Q: The target is the ribonuclease P protein component from Pseudomonadota.

Target sequence: MQRLTKHQRIRTRPEYGRVFNQSKKIHSPHFTLLVHWTMQDQPARLGLIISKKAAPKAVDRNRIKRLVRESFRRQKSLKAADYVVVAKPSVKQLTNQQVLTCLQHLWQRI

Starting minibinder: GPPYVIVDLDDFPEADELDDLLDRFDDSEPGSEEQAEAEQEISETAFDMFREGAERQEEEEDQ

Co-folded model of the target and the binder:
Amino acid sequence: MQRLTKHQRIRTRPEYGRVFNQSKKIHSPHFTLLVHWTMQDQPARLGLIISKKAAPKAVDRNRIKRLVRESFRRQKSLKAADYVVVAKPSVKQLTNQQVLTCLQHLWQRI
Amino acid sequence: GPPYVIVDLDDFPEADELDDLLDRFDDSEPGSEEQAEAEQEISETAFDMFREGAERQEEEEDQ
């Protein structure tokens, strides 16, 4: 039984018909948003990275996570993509409303 | 359920590496090759974490 080579596997990869490497990187004072466009019939997906440097206390990390999830769920028209939100250390200075406002502006720049 | 998936990635060990990369990006001269390299590494690290986290979550849902 013949095993497929690395090159043969590459030729049969399912994403072959996709628009290549459509990604976007959006930097702001409190967050970095990374977007990787996917197939149009797939769901929008969210990854959350709130490091201990950005929010040393677990309660603060959980607060930021809840706010990011809420903001993401409010978006009615996000395209099929993988969205990764990375919090910066300055986010710990913000109130809940300031976080939500920053995220609203962030989504608008997509 | 909803048309989207939410994955927490902050428990991954790569989160510390990502913090270091973000520092390199912010400390680099705007528009430099160094900044562009840091930005690319941030993106690659973050999406590798996301893919692994999403796979773990899918496995747990299948059990």

All structures and outcomes here are predictions, and none of these binders has been made or tested.

How does the first step, L9M with F50Q in the binder, fare?

A: It underperforms the starting design in silico by a wide margin. Binder position 9 loses its backbone hydrogen bond to target L48. Glutamine at 50 bonds to the backbone of target Y83 but gives up R45 and L46, and may be too polar for this patch. The start remains the incumbent, the best design so far.

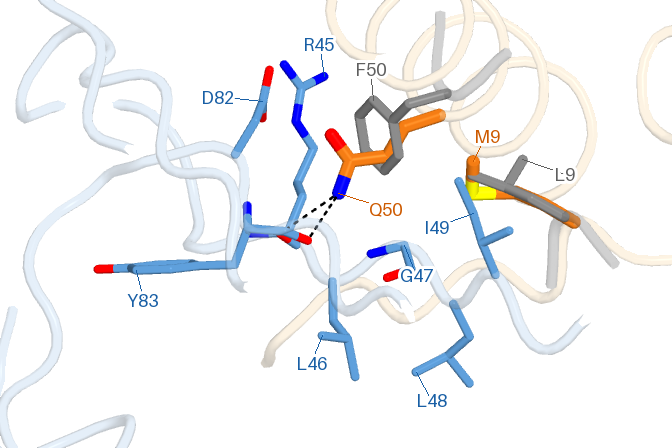
Binder changes F50Q and L9M, with old side chains in gray, new ones in orange, and target residues including R45, L48 and Y83 in blue. In every panel, a dashed line is a polar contact in that particular model; the text counts only contacts that most of the models share.

Q: What about I6V with E39L?

A: The pair underperforms in silico and is dropped. On the binder's strand, the shorter valine trades target L46 for L48 while keeping R69. In the second helix, leucine still touches target K25 but cannot make glutamate's hydrogen bond to H27. Either loss could matter.

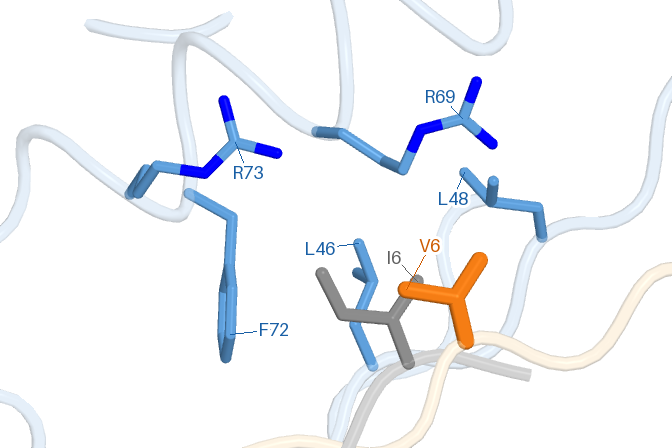
Binder change I6V beside target L46, L48 and R69.

Q: And P3E with E39W?

A: In silico, this also underperforms the incumbent. Binder position 3 only grazes target P43 either way. Tryptophan lies against target K25 and L34, but the bond to H27 is again missing, which suggests that added bulk does not replace it.

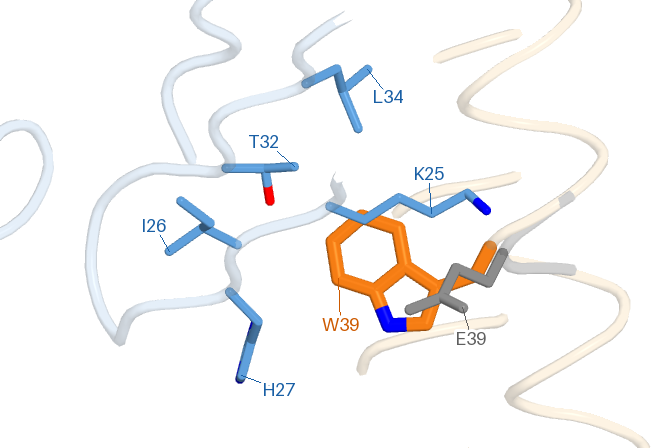
Binder change E39W with target K25, H27 and L34.

Q: What comes of F25R, E39R and F50L?

A: They underperform badly in silico. The original residues touch target H27, K25 and the patch around G47, but the variant cannot be placed reliably, so its contacts are unknown. Two new arginines might be unwelcome on such a basic target.

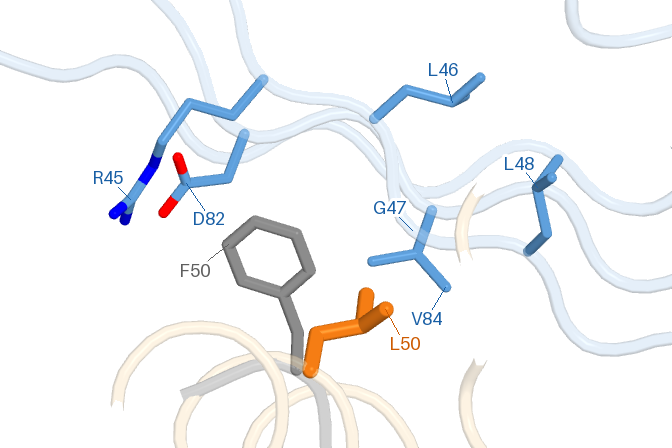
Binder change F50L, laid onto the earlier design's pose, near target R45, G47 and V84.

Q: How do Y4P and F47P do?

A: They fall far short, underperforming the start in silico. Binder position 4 keeps target F72 but loses R73, and position 47 retains only target H36 from a broad contact patch. The binder shifts and loses its contacts with target H27. Proline lacks a backbone NH and plausibly distorts the second helix.

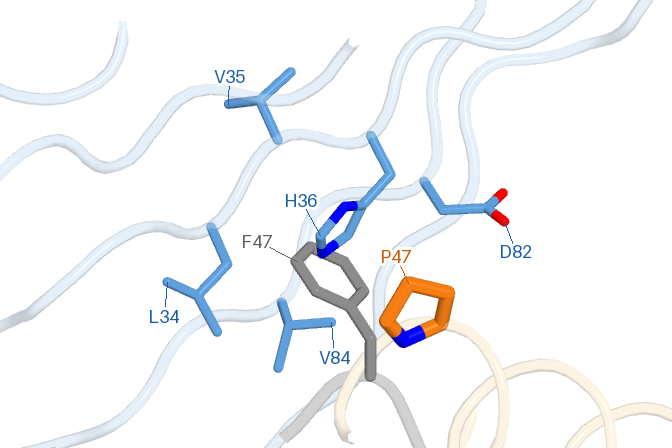
Binder change F47P facing target L34, H36 and V84.

Q: What happens with F50M and A54V?

A: This step outperforms the start in silico and becomes the incumbent. Flexible, nonpolar methionine preserves phenylalanine's contacts with target R45, L46, G47, D82 and V84. One helical turn along, valine rests against target R45, which alanine only brushes. Binder P3 and I6 also gain target P43 and R73, respectively. The fit seems closer, though neither change can be credited alone.

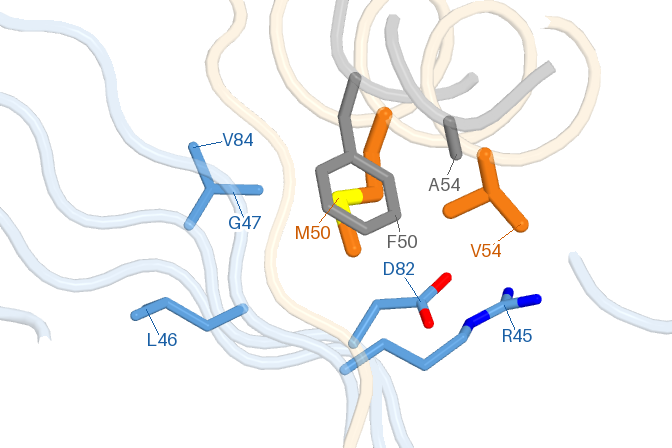
Binder changes F50M and A54V with target R45, L46 and V84.

Q: From there, what do P3V and M50V do?

A: They heavily underperform the new incumbent in silico. Binder position 3 lets go of target P43, and valine at 50 keeps only target V84 among methionine's partners, meeting I10 and I49 as the binder moves. A short, branched side chain may lack the necessary reach.

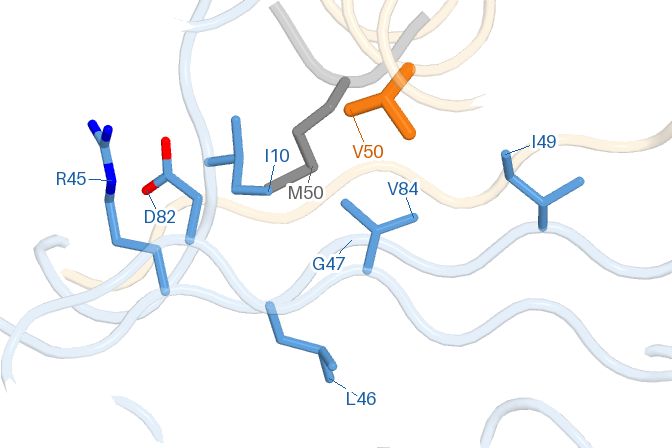
Binder change M50V among target I10, R45, I49 and V84.

Q: And M50V paired with D10F?

A: Again the variant underperforms by far in silico. Binder position 10 loses its salt bridge to target K65, and the ring lies against target K52 and R61. Valine holds only target G47 and V84. Both steps containing M50V displace the binder and break its backbone bond to target A44, casting suspicion on valine without isolating it.

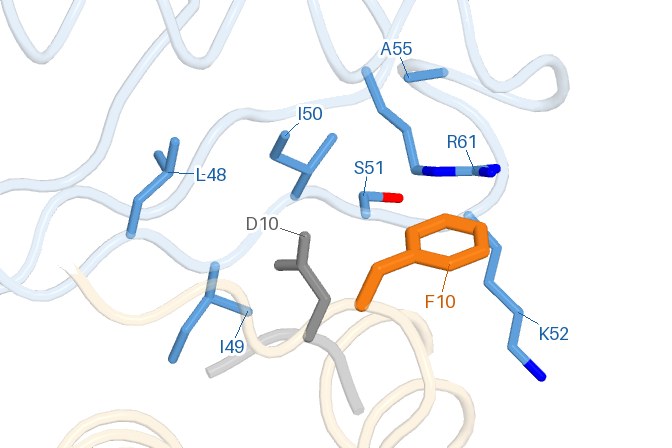
Binder change D10F near target I50, K52 and R61.

Q: What about D10S with D19E?

A: The pair outperforms the incumbent in silico, and both changes carry forward. Serine gives up the salt bridge to target K65 but hydrogen-bonds with the backbone of L48 and I50, apparently extending the strand pairing into the binder's loop. Glutamate at 19 keeps the bond to target S51 while leaving K53. Binder L18 moves from target V86 to L34, and binder E39 loses its bond to target H27, so that bond looks dispensable here.

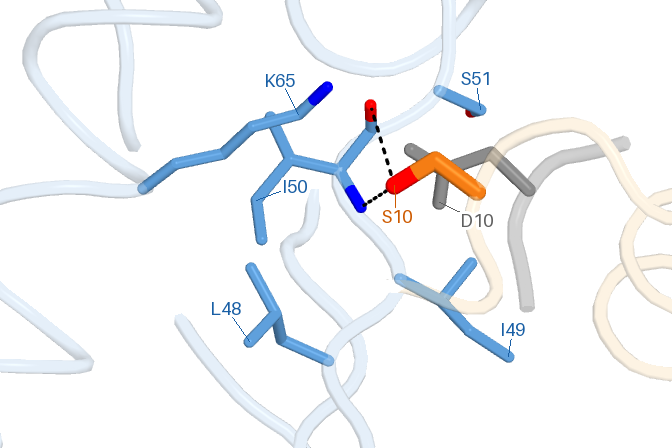
Binder change D10S alongside target L48, I50 and K65.

Q: How do L9I and L18R compare?

A: They underperform severely in silico. Isoleucine keeps target I49 but loses G47 and the backbone bond to L48. In the first helix, arginine leaves target L34 for I49, and the binder repositions. Branching near the backbone at 9, or a charge against nonpolar surface at 18, could be responsible.

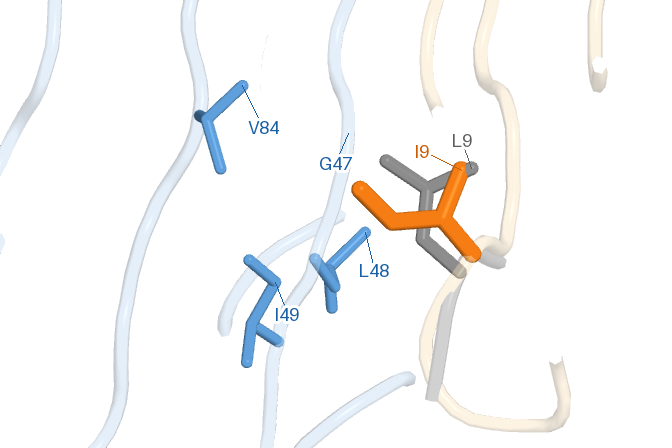
Binder change L9I against target G47, L48 and I49.

Q: What follows from V7L, D8E and L18V?

A: Together they underperform in silico. Binder position 7 keeps its backbone bonds to target L46 and L48, and position 8 its salt bridge to target K65. Valine at 18 moves to target I49 and V86, and both it and binder I42 lose target L34, a possible source of the cost.

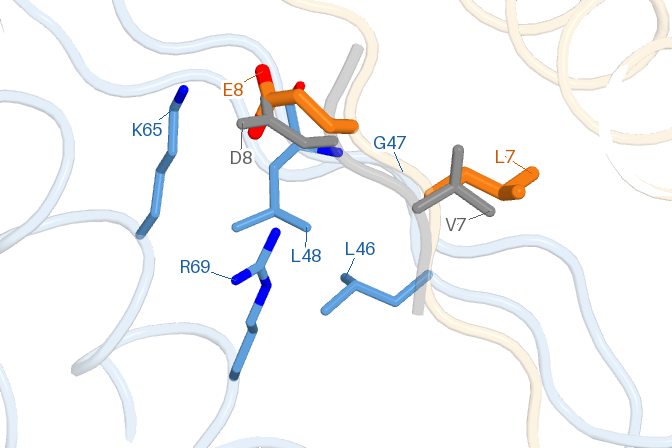
Binder changes D8E and V7L with target L46, L48 and K65.

Q: And V5R, A46S and F47R?

A: This combination outperforms in silico and takes over as the incumbent. Arginine at 5 preserves the backbone bonds to target A44 and L46 and the contact with R45. Serine at 46 bonds to target H36, where alanine makes only faint contacts nearby. Arginine at 47 keeps target H36 and bonds to S23, surrendering L34, V35, D82 and V84. Polar contacts may suit this area, though the three contributions cannot be separated.

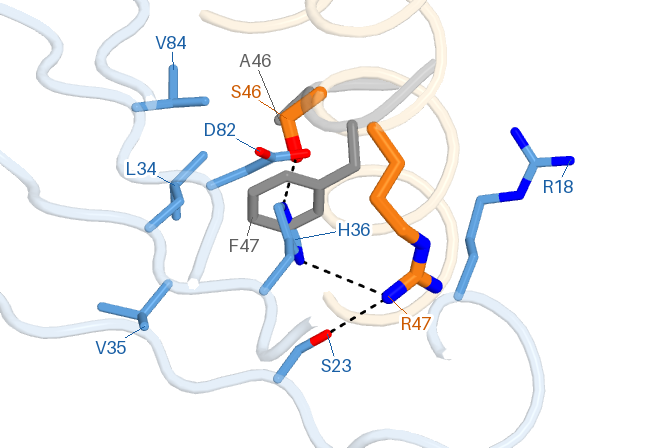
Binder changes F47R and A46S by target S23, L34 and H36.

Q: What do E39S and S43N bring?

A: They roughly match the incumbent in silico and are not kept. Both positions go from glancing contact to hydrogen bonds with target K25, and asparagine also touches target H36. Such bonds may only repay the cost of displacing water.

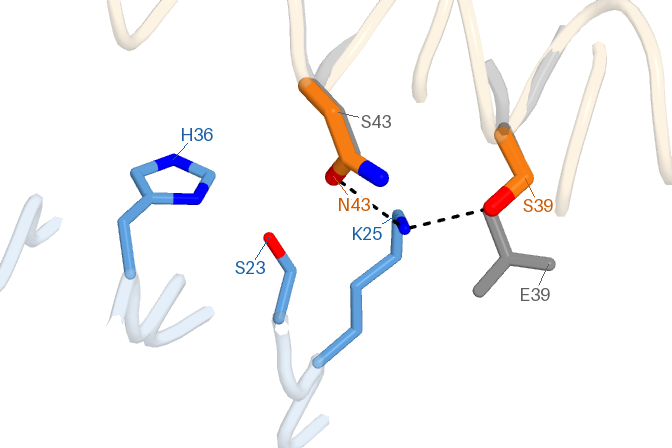
Binder changes S43N and E39S near target S23, K25 and H36.

Q: How about L9G with R51L?

A: That variant underperforms in silico. Glycine keeps the backbone bond to target L48 but has no side chain to cover G47 and I49, and binder R5 and S10 each lose a backbone bond. Position 51, previously free of steady contact, merely skims target R13 and Y16. Binder L9 probably helps seat the strand.

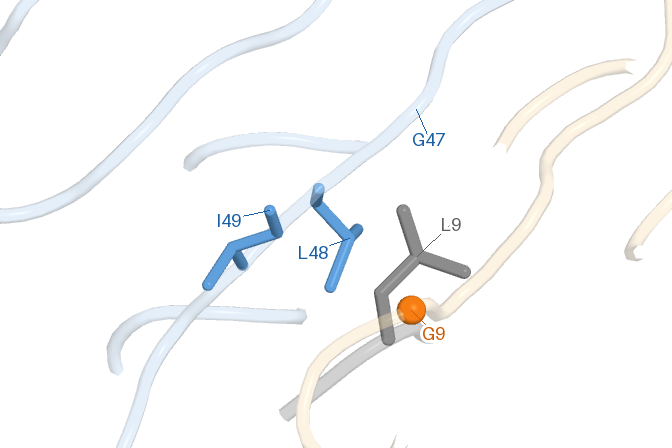
Binder change L9G opposite target G47, L48 and I49.

Q: What is the result of R24E, D26E and S43N?

A: It is about a tie in silico, so the incumbent stays. Binder position 24 remains off the interface. The longer glutamate at 26 turns a faint contact with target H27 into a hydrogen bond and forms a salt bridge with K88, while asparagine settles against target H36. These extra contacts bring no evident advantage.

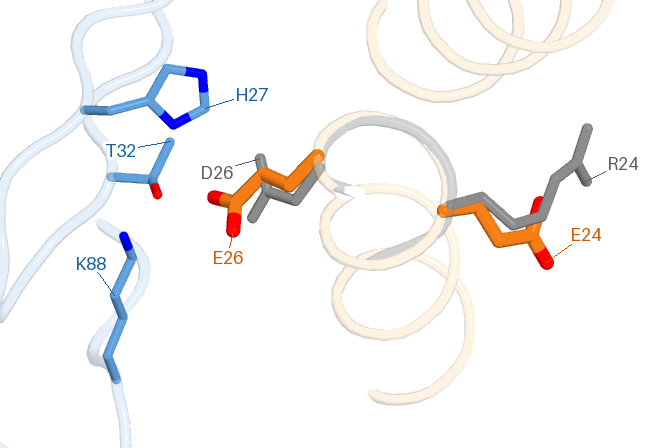
Binder changes D26E and R24E with target H27, T32 and K88.

Q: And R5W with D8Y?

A: In silico, they underperform by a large margin. Tryptophan keeps target R45 but loses the backbone bond to A44. Tyrosine still touches target L48 and K65 but has no charge for the salt bridge. The binder shifts and its S10 loses the bonds to target L48, suggesting that the rings disturb strand pairing.

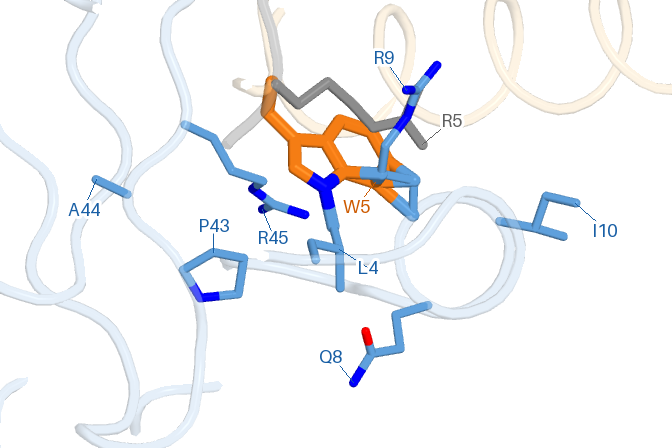
Binder change R5W near target P43, A44 and R45.

Q: Where do I6Y, S10M and F25W land?

A: Far behind: they underperform the incumbent in silico. Tyrosine exchanges target F72 and R73 for L48 and K65. Methionine touches target I49 but forfeits serine's bonds to L48 and I50, and tryptophan leaves target K25 for T32 and V86. The combined bulk may be what displaces the binder.

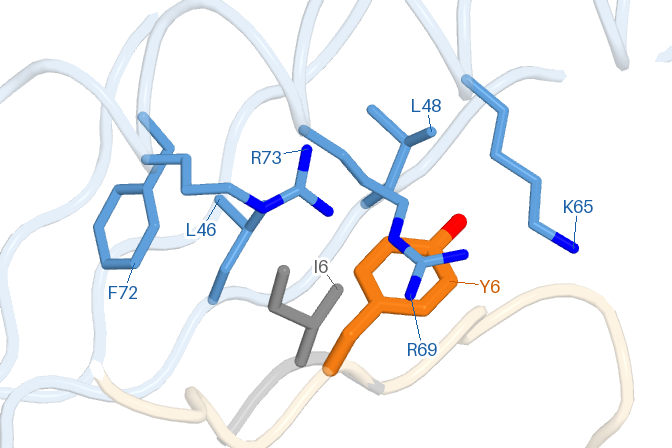
Binder change I6Y among target L46, K65, F72 and R73.

Q: What about V7M with S10V?

A: The pair underperforms in silico. Binder position 7 keeps its backbone bonds to target L46 and L48. Valine at 10 touches target S51 but loses the bonds to L48 and I50, which seems the likelier cause.

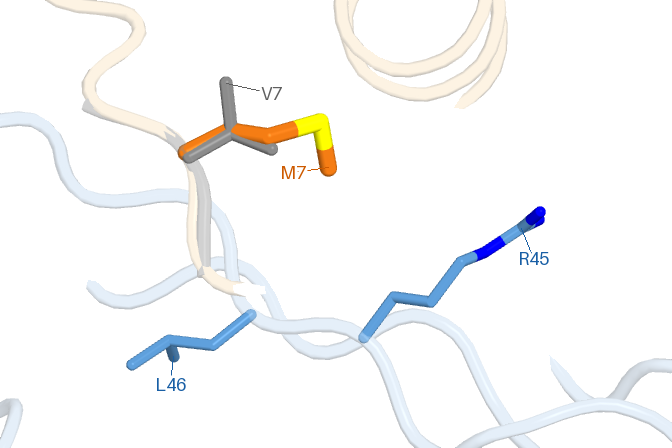
Binder change V7M beside target R45 and L46.

Q: And D27A with E59A?

A: They come out about level with the incumbent in silico and are not adopted. Neither helical position engages the target consistently, before or after, so these charges probably matter little.

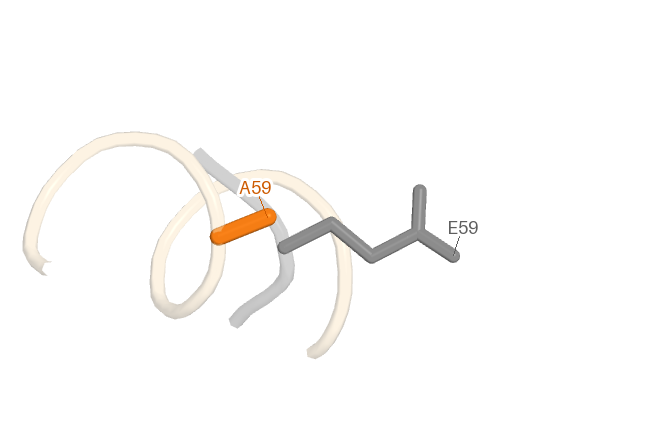
Binder change E59A, with no target residue close enough to draw.

Q: Which design is best overall?

A: The incumbent carrying V5R, D10S, D19E, A46S, F47R, F50M and A54V. It far outperforms the start in silico, with a confidently predicted interface.

Its sequence: GPPYRIVDLSDFPEADELEDLLDRFDDSEPGSEEQAEAEQEISETSRDMMREGVERQEEEEDQ

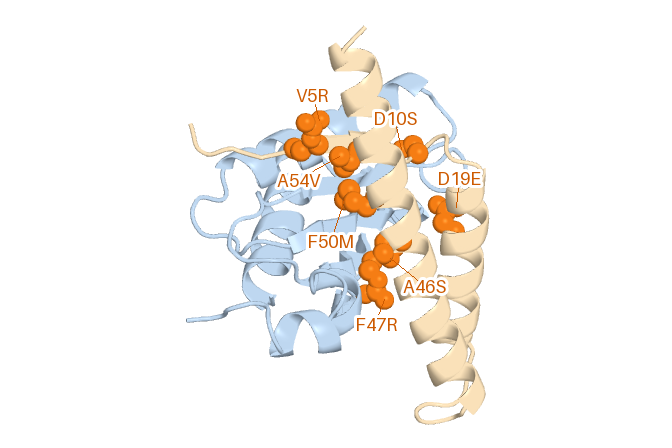
The whole final complex, with the target pale blue, the binder pale orange and side chains that differ from the start as orange spheres.

Q: What does this target want from a binder?

A: The predictions favor backbone pairing between binder positions 5 to 10 and target A44, L46, L48 and I50. Along that stretch they prefer isoleucine at 6 against target L46, R69, F72 and R73, aspartate at 8 for target K65, leucine at 9 over target G47 and I49, and a small, polar serine at 10. Binder Y4 adds a ring against target F72 and R73.

On the helices, they favor nonpolar side chains at the center: methionine at 50 and valine at 54 by target R45, and leucine at 18 and isoleucine at 42 on target L34. Around these, polar binder residues E19, S46 and R47 bond to target S51, H36 and S23, respectively.

Because the changes come in groups, these preferences are inferences. Extra polar contacts near target K25 and H27 offer no clear predicted gain. The predictions argue against proline at binder position 47, valine or glutamine at 50, arginine or valine at 18, replacing leucine at 9, nonpolar side chains at 10, and large rings in the pairing strand.